# Nanobody design against a putative zinc ribbon protein

The target is a putative zinc ribbon domain-containing protein from unclassified Bacteroidota.

Target sequence: MEKQICQSCGITLTEENKGLNADKSQNEEYCHYCFNYGEFTEPKMTLDLQIKKLSEMAISNFNLSEDEALTMAKKTLPKLKRWQH

Starting nanobody, numbered sequentially along the chain: QVQLQESGGGSVQPGGSLTLSCAASGYTKGFFISGWFRQAPGKENEGVAAILVGVGTATYADSVKGRFTISRDNAKDTVYLRMNSLKPEDTAIYYCASVKKPSVDSSDLLYWGQGTQVTVSS

In silico complex, binder last:
């Protein structure tokens, strides 16, 4: 089953977690953790910082090694629209 | 209330296979990361595998690479751990866990299952 994913963090988009455009309509590309009211919630976030953030979550929450966590993040995040040039 | 329930544990001979399931129930959907831990008697909790639920990217501990596969079925809100080529060292209670939120600032949205026993006896 194909579902839309947040193009900033990779979470599955649901009716509950979609971000809002400036006109308060639902954004179809970003979740509300990353994007709200037409703006990114962390506008200074970079790909490298997002990789670090995801890696830290995997280490702290799932007891994975740094190498395992970085591999997962580096395979995923660069492919998302927000991080492509 | 979000609840995670593991199933699929049991006893097998070395070389056998088992598939564990972790079903989520409640009103919450759209987990960010889900994964499996295990705890053998007298040992600390060991991370086994994790998956980014939306995109499907997975990672594994070195001790299980090539033998275990984590996957998900988002339509059923279920995560699986397929375990092949089981060894006595894999004997443990296996727990699933899920993080709902893509933020390190709030780990209070980490949900745990109750655990399921896997026993690999020679």
């Amino acid at each position: 089953m194909e579902k839309q994913i947040c193009q900033s963090c990779g979470i599955t988009l649901t009716e509950e977690n979609k971000g809002l455009n400036a006109d308060k309509s639902q954004n179809e590309e970003y979740c509300h953790y990353c994007f709200n009211y037409g703006e990114f919630t962390e506008p200074k976030m970079t790909l490298d910082l997002q990789i670090k953030k995801l890696s830290e979550m995997a280490i702290s929450n799932f007891n994975l090694s740094e190498d395992e966590a970085l591999t997962m993040a580096k395979k995923t995040l660069p492919k998302l629209k927000r991080w492509q040039h | 209330q979000v609840q995670l329930q593991e199933s699929g544990g049991g006893s097998v001979q070395p070389g056998g296979s088992l598939t564990l399931s972790c079903a989520a129930s409640g009103y919450t959907k759209g987990f960010f990361i889900s994964g499996w831990f295990r705890q053998a008697p007298g040992k600390e909790n060991e991370g086994v595998a994790a998956i980014l639920v939306g995109v499907g990217t997975a990672t594994y501990a070195d001790s299980v690479k090539g033998r275990f596969t984590i996957s998900r079925d988002n339509a059923k809100d279920t995560v699986y751990l397929r375990m092949n080529s089981l060894k006595p060292e894999d004997t443990a209670i296996y727990y699933c866990a899920s993080v709902k939120k893509p933020s390190v600032d709030s780990s209070d949205l980490l949900y745990w299952g109750q655990g399921t026993q896997v026993t690999v006896s020679s």

All structures and binding effects described here come from computation rather than measurement.

## Contacts across the binding loops

Trial 1 changes the binder's Lys29 to Ser in CDR1 and Pro102 to Tyr in CDR3. The variant is predicted to perform worse than the incumbent, the best design so far. Pro102 rests against target Cys9 and Tyr33 and makes a backbone hydrogen bond to target Lys53. Tyrosine reaches target Cys9, Lys53 and Met57 but gives up that bond and the Tyr33 contact. Ser29 settles against target Thr14, which lysine only grazes, apparently without making up the loss.

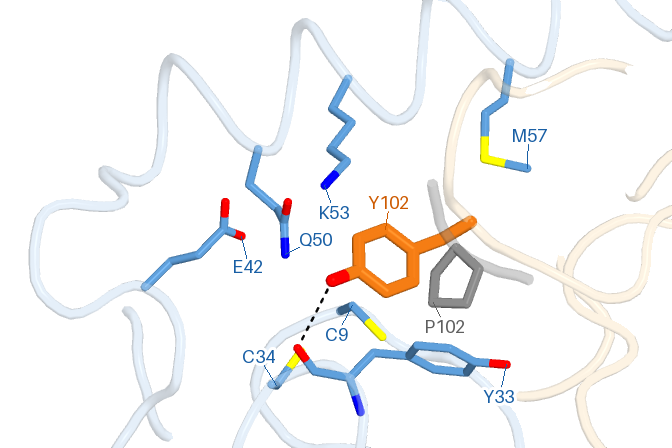
Pro102 to Tyr, with the old side chain gray, the new one orange, and target residues including Cys9, Tyr33, Lys53 and Met57 blue. In every panel, a dashed line is a polar contact in that particular model; the text counts only contacts that most of the models share.

Trial 2 changes Leu52 to Pro and Gly54 to Phe, both in CDR2. In the prediction, the pair seems to hurt binding badly. Binder Leu52 normally nestles among target Leu54, Met72 and Thr76, while Gly54 skims target Ile5, Gly10 and Thr12. The variant cannot be placed reliably, so a distorted loop or a crowded ring is only a conjecture.

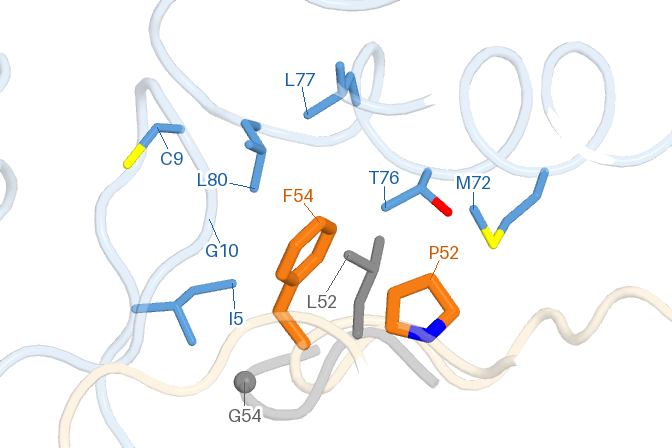
Leu52 to Pro and Gly54 to Phe, with target Ile5, Gly10, Met72 and Thr76.

Trial 3 changes Lys101 to Glu and Pro102 to Ser in CDR3. The modeled complex suggests looser binding than the incumbent's. Glu101 keeps lysine's contact with target Tyr33 and adds target Ile11, but Ser102 retains only a faint touch on Tyr33. Both replacements of Pro102 accompany a setback, which suggests that its rigid ring helps present the loop.

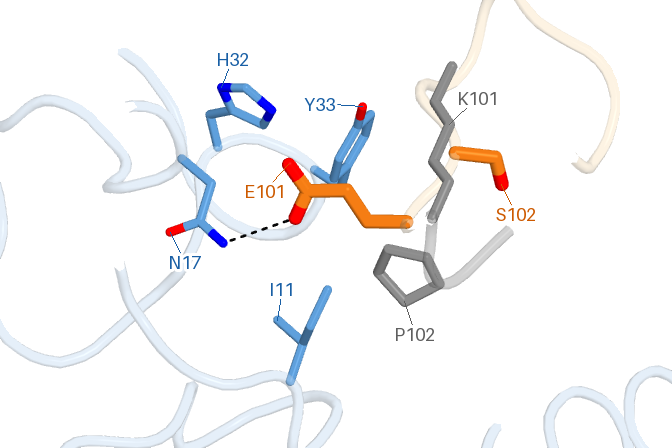
Lys101 to Glu and Pro102 to Ser near target Ile11 and Tyr33, with the old binder laid onto the new pose.

Trial 4 changes Phe32 to Ile and Ile33 to Leu in CDR1. The variant is expected to be a worse binder than the incumbent. Phe32 spans a hydrophobic patch of target Cys9, Ile11, Leu54 and Met57, of which isoleucine covers only Ile11 and Leu54. Leu33 keeps target Met57 and Phe62 and adds Ala58 and Met72, but binder Pro102 loses its packing. Those losses may outweigh the gain.

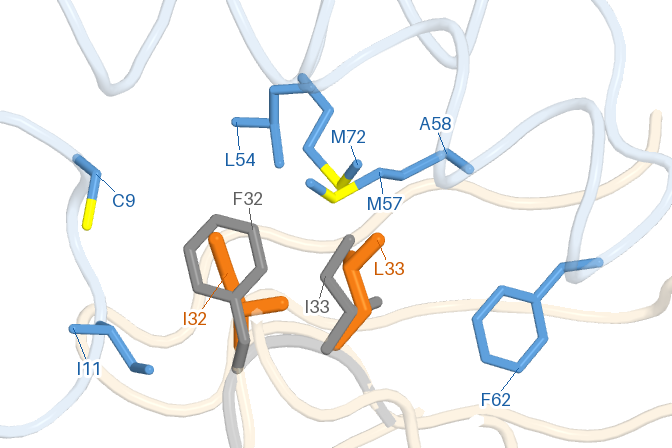
Phe32 to Ile and Ile33 to Leu, with target Cys9, Ile11, Leu54, Met57 and Phe62.

Trial 5 changes Phe32 to Trp in CDR1 and Leu110 to Val in CDR3. Predicted performance is on par with the incumbent, which stays. Tryptophan keeps target Ile11 and Leu54, loses Met57 and hydrogen-bonds to the backbone of target Cys9, so another aromatic ring appears acceptable here. Val110, like leucine, hardly reaches target Asn61.

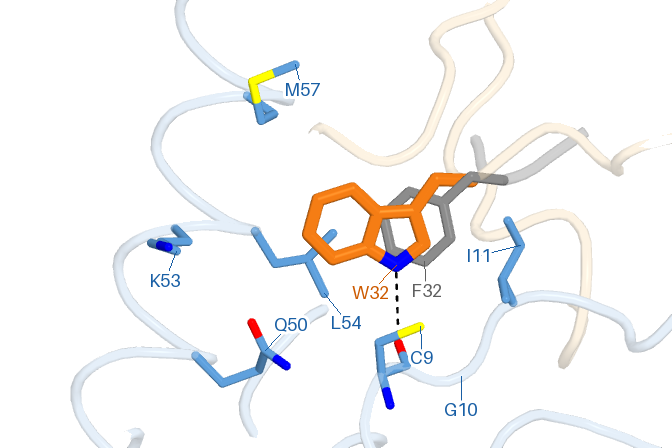
Phe32 to Trp, with target Cys9, Ile11, Leu54 and Met57.

Trial 6 changes Leu52 to Asn in CDR2 and Lys101 to Ile in CDR3. These edits seem to hurt predicted binding severely. No dependable complex emerges to show what becomes of the original contacts. A polar amide plausibly suits target Leu54 and Met72 less well than leucine does, although Ile101 may share the blame.

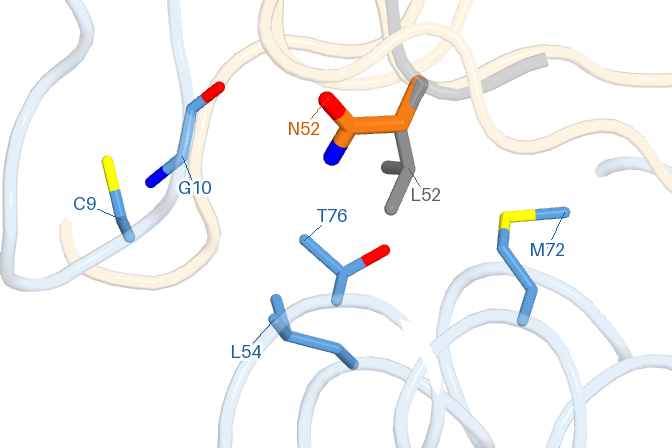
Leu52 to Asn, with target Leu54, Met72 and Thr76.

Trial 7 changes Gly54 to Tyr in CDR2 and Ala97 to Phe in CDR3. Modeling suggests much looser binding. Gly54 lies lightly against the target loop around Gly10, and Ala97 just brushes target Phe62. Either site may lack room for a ring, but the variant's position is too uncertain to tell.

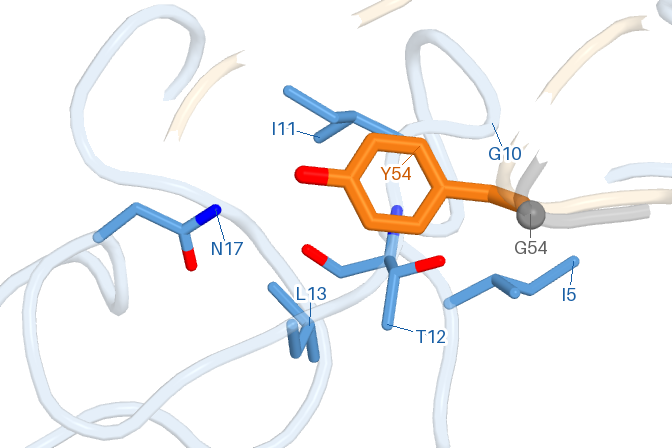
Gly54 to Tyr near target Ile5, Gly10 and Thr12, with the variant laid onto the earlier design's pose.

Trial 8 changes Ile33 to Met in CDR1 and Lys101 to Gly in CDR3. The variant is predicted to be a better binder, and both edits carry forward. Where isoleucine meets target Met57 and Phe62, the longer, flexible methionine meets Ala58, Phe62 and Met72 on the target's helices. Gly101 gives up lysine's packing against target Tyr33. Elsewhere, binder Lys65 gains a salt bridge and Thr59 a hydrogen bond, both with target Glu68. Neither edit can be credited alone.

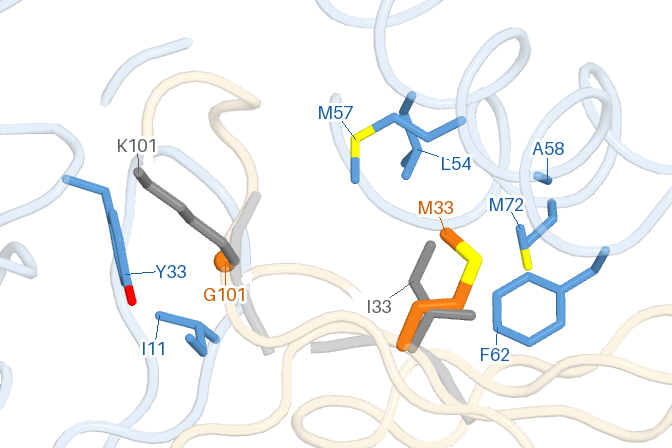
Ile33 to Met and Lys101 to Gly, with target Tyr33, Met57, Ala58, Phe62 and Met72.

## The target's loops around Ile11 and Tyr33

Trial 9 changes Lys100 to Arg and Asp108 to Lys in CDR3. Computed performance matches the incumbent's, and neither edit is kept. Either residue at position 100 only grazes target Ile11 and Tyr33. Position 108 makes no lasting contact before or after, which probably explains why reversing its charge is tolerated.

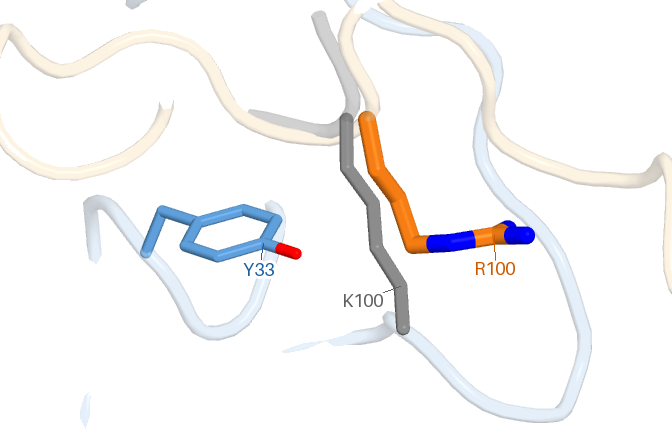
Lys100 to Arg, with target Tyr33.

Trial 10 changes Phe31 to Ile in CDR1 and Gly101 to Arg in CDR3. The pair seems not to matter for predicted binding and is set aside. Position 31 remains at the fringe of target Ile11. Arg101 gains packing against target Tyr33, perhaps offset as binder Thr59 loses its added bond to target Glu68 and Val99 leaves target Met57.

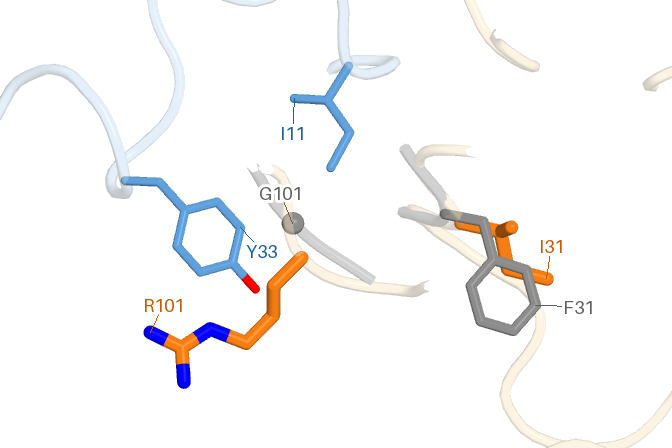
Phe31 to Ile and Gly101 to Arg, with target Ile11 and Tyr33.

Trial 11 changes Gly54 to Asn in CDR2 and Lys100 to Leu in CDR3. The modeled complex points to far weaker binding. Yet Asn54 makes more contact than glycine, lying against target Lys3 and Ile5 and hydrogen-bonding to target Thr12. Leu100 stays peripheral, and binder Phe32 shifts from target Cys9 to Gly10. These contacts do not explain so large a loss.

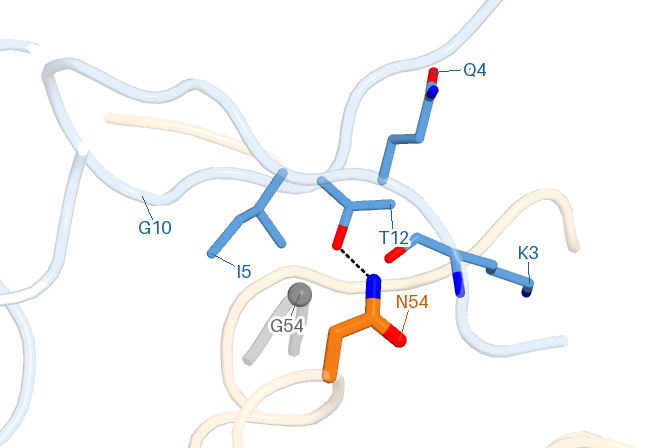
Gly54 to Asn, with target Lys3, Ile5, Gly10 and Thr12.

Trial 12 changes Gly54 to Arg and Val55 to Gly in CDR2. The variant is expected to be a far worse binder. It has no trustworthy pose, and it lacks the valine side chain that rests on target Thr76. Aromatic, polar and charged replacements of Gly54 all accompany large losses. Each comes with a second edit, but together they suggest that the loop needs glycine's small size or backbone freedom.

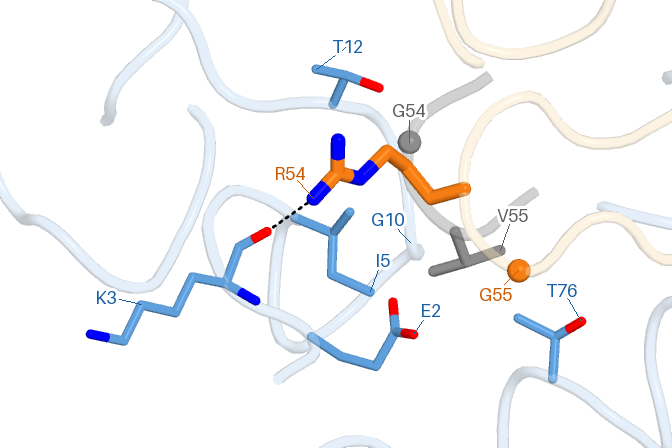
Gly54 to Arg and Val55 to Gly, with target Ile5, Gly10, Thr12 and Thr76.

## The target's helices and the interface rim

Trial 13 changes Leu110 to Met in CDR3. The variant is predicted to outperform the incumbent and replaces it. Leucine scarcely reaches target Asn61, whereas methionine lies against both Asn61 and Phe62. This isolated edit earns the credit, probably because an unbranched chain extends farther toward the aromatic ring. The gain comes even though binder Thr59 loses a hydrogen bond to target Glu68 and Val99 loses target Met57.

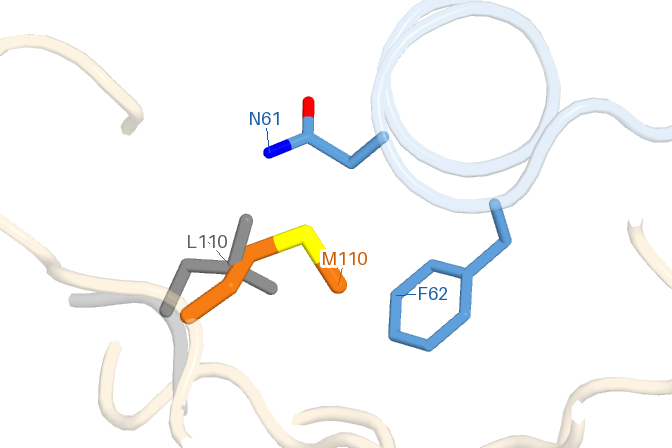
Leu110 to Met, with target Asn61 and Phe62.

Trial 14 changes Ser103 to Thr in CDR3. The edit seems to make no difference to computed binding and is not retained. Serine lightly touches target Lys53 and Met57, while threonine leans on target Tyr33. Extra contact with this tyrosine apparently offers little.

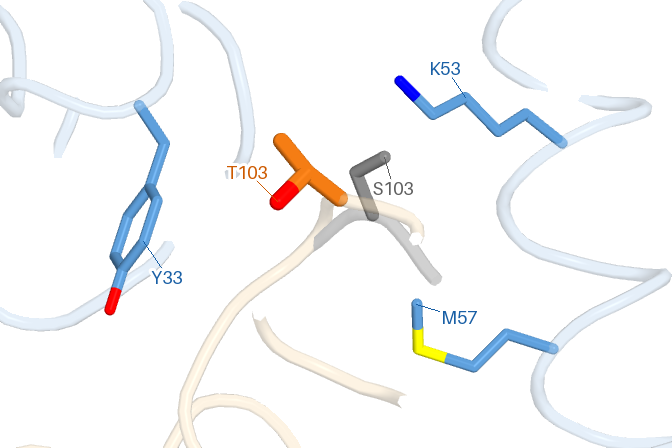
Ser103 to Thr, with target Tyr33, Lys53 and Met57.

Trial 15 changes Phe31 to Leu in CDR1 and Lys100 to Arg in CDR3. The modeled complex suggests tighter binding, and both edits join the incumbent. As before, both positions only brush target Ile11, with position 100 also near target Tyr33. Binder Tyr27 gains contact with target Glu16, while Met33 loses some helix packing. The contacts offer no clear explanation, so the benefit may be indirect.

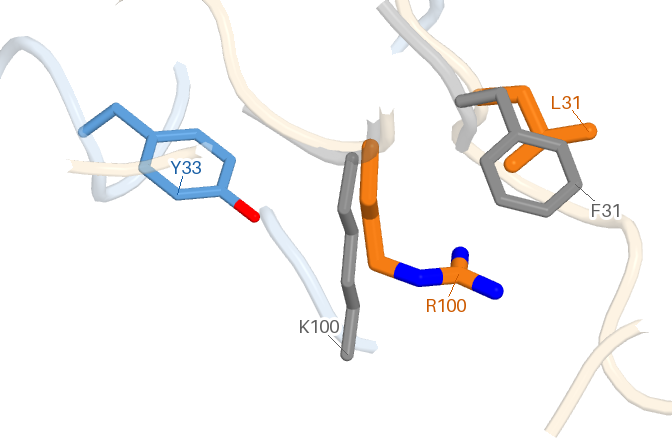
Phe31 to Leu and Lys100 to Arg, with target Tyr33.

Trial 16 changes Thr59 to Lys in CDR2. The variant is predicted to be about as good a binder as the incumbent, so threonine stays. Both residues contact target Glu68 and Met72. Lysine trades a hydrogen bond to the Glu68 backbone for a salt bridge and also reaches target Leu64 and Thr71. However, it approaches the positive charge of target Lys75, which may cancel the benefit.

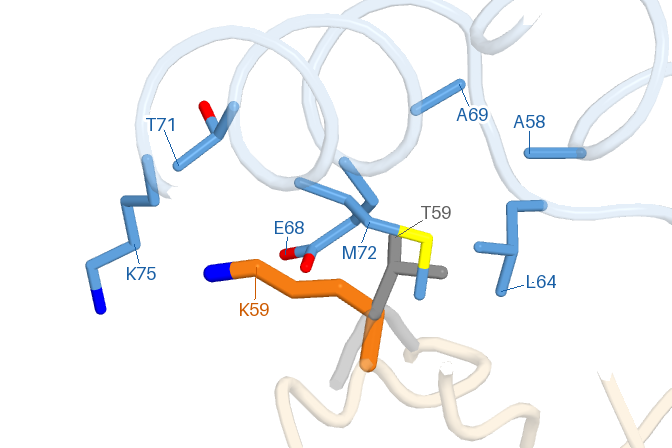
Thr59 to Lys, with target Leu64, Glu68, Thr71, Met72 and Lys75.

Trial 17 changes Tyr27 to Thr in CDR1 and Gly101 to Leu in CDR3. Predicted performance falls far below the incumbent's. The shorter threonine loses tyrosine's contact with target Glu16, while Leu101 presses against target Tyr33, which glycine only skims. Since arginine is tolerated at position 101 in trial 10, bulk alone is an unlikely cause. The lost tyrosine or leucine's branched, nonpolar shape may be responsible.

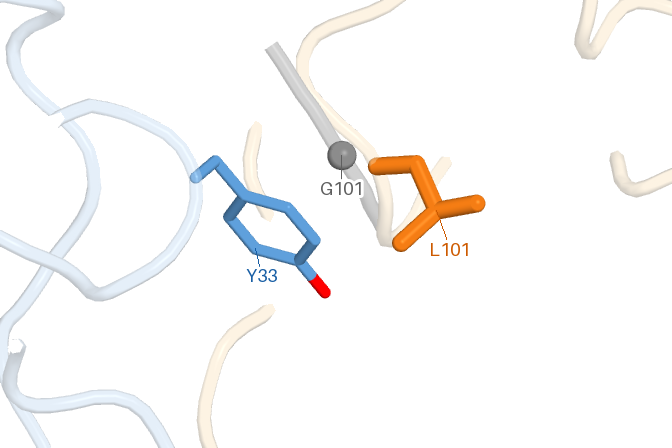
Gly101 to Leu, with target Tyr33.

## The whole interface

The best design comes from trial 15 and is predicted to bind far better than the start. It carries Phe31 to Leu, Ile33 to Met, Lys100 to Arg, Lys101 to Gly and Leu110 to Met.

Final sequence: QVQLQESGGGSVQPGGSLTLSCAASGYTKGLFMSGWFRQAPGKENEGVAAILVGVGTATYADSVKGRFTISRDNAKDTVYLRMNSLKPEDTAIYYCASVRGPSVDSSDLMYWGQGTQVTVSS

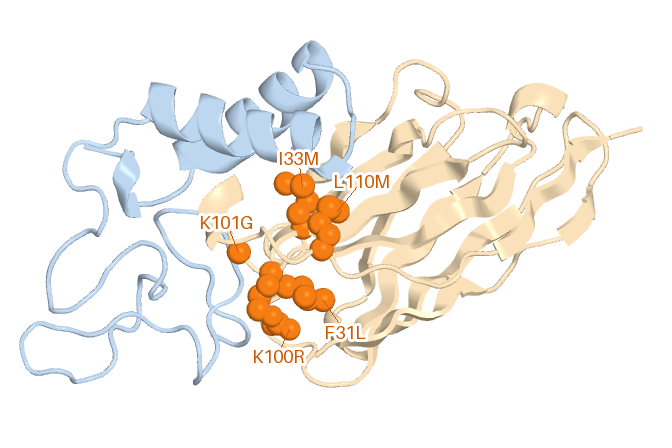
The final complex, with the target pale blue, the binder pale orange and side chains that differ from the start shown as orange spheres.

The predictions favor a largely hydrophobic binding surface. An aromatic residue at binder position 32 covers the patch around target Ile11 and Leu54, and binder Leu52 fits among target Leu54, Met72 and Thr76. Flexible methionines at binder positions 33 and 110 meet target Phe62, with the clearest evidence for Met110. Polar contacts complete the interface: binder Thr57 hydrogen-bonds to target Thr76, while binder Thr59 and Lys65 engage target Glu68.

The predictions also favor keeping binder Gly54, Pro102 and probably Tyr27, and avoiding proline or asparagine at position 52, although these lessons rest on paired edits. Added contact is not enough in itself, since neither extra packing on target Tyr33 nor a salt bridge placed beside a like charge improves predicted binding.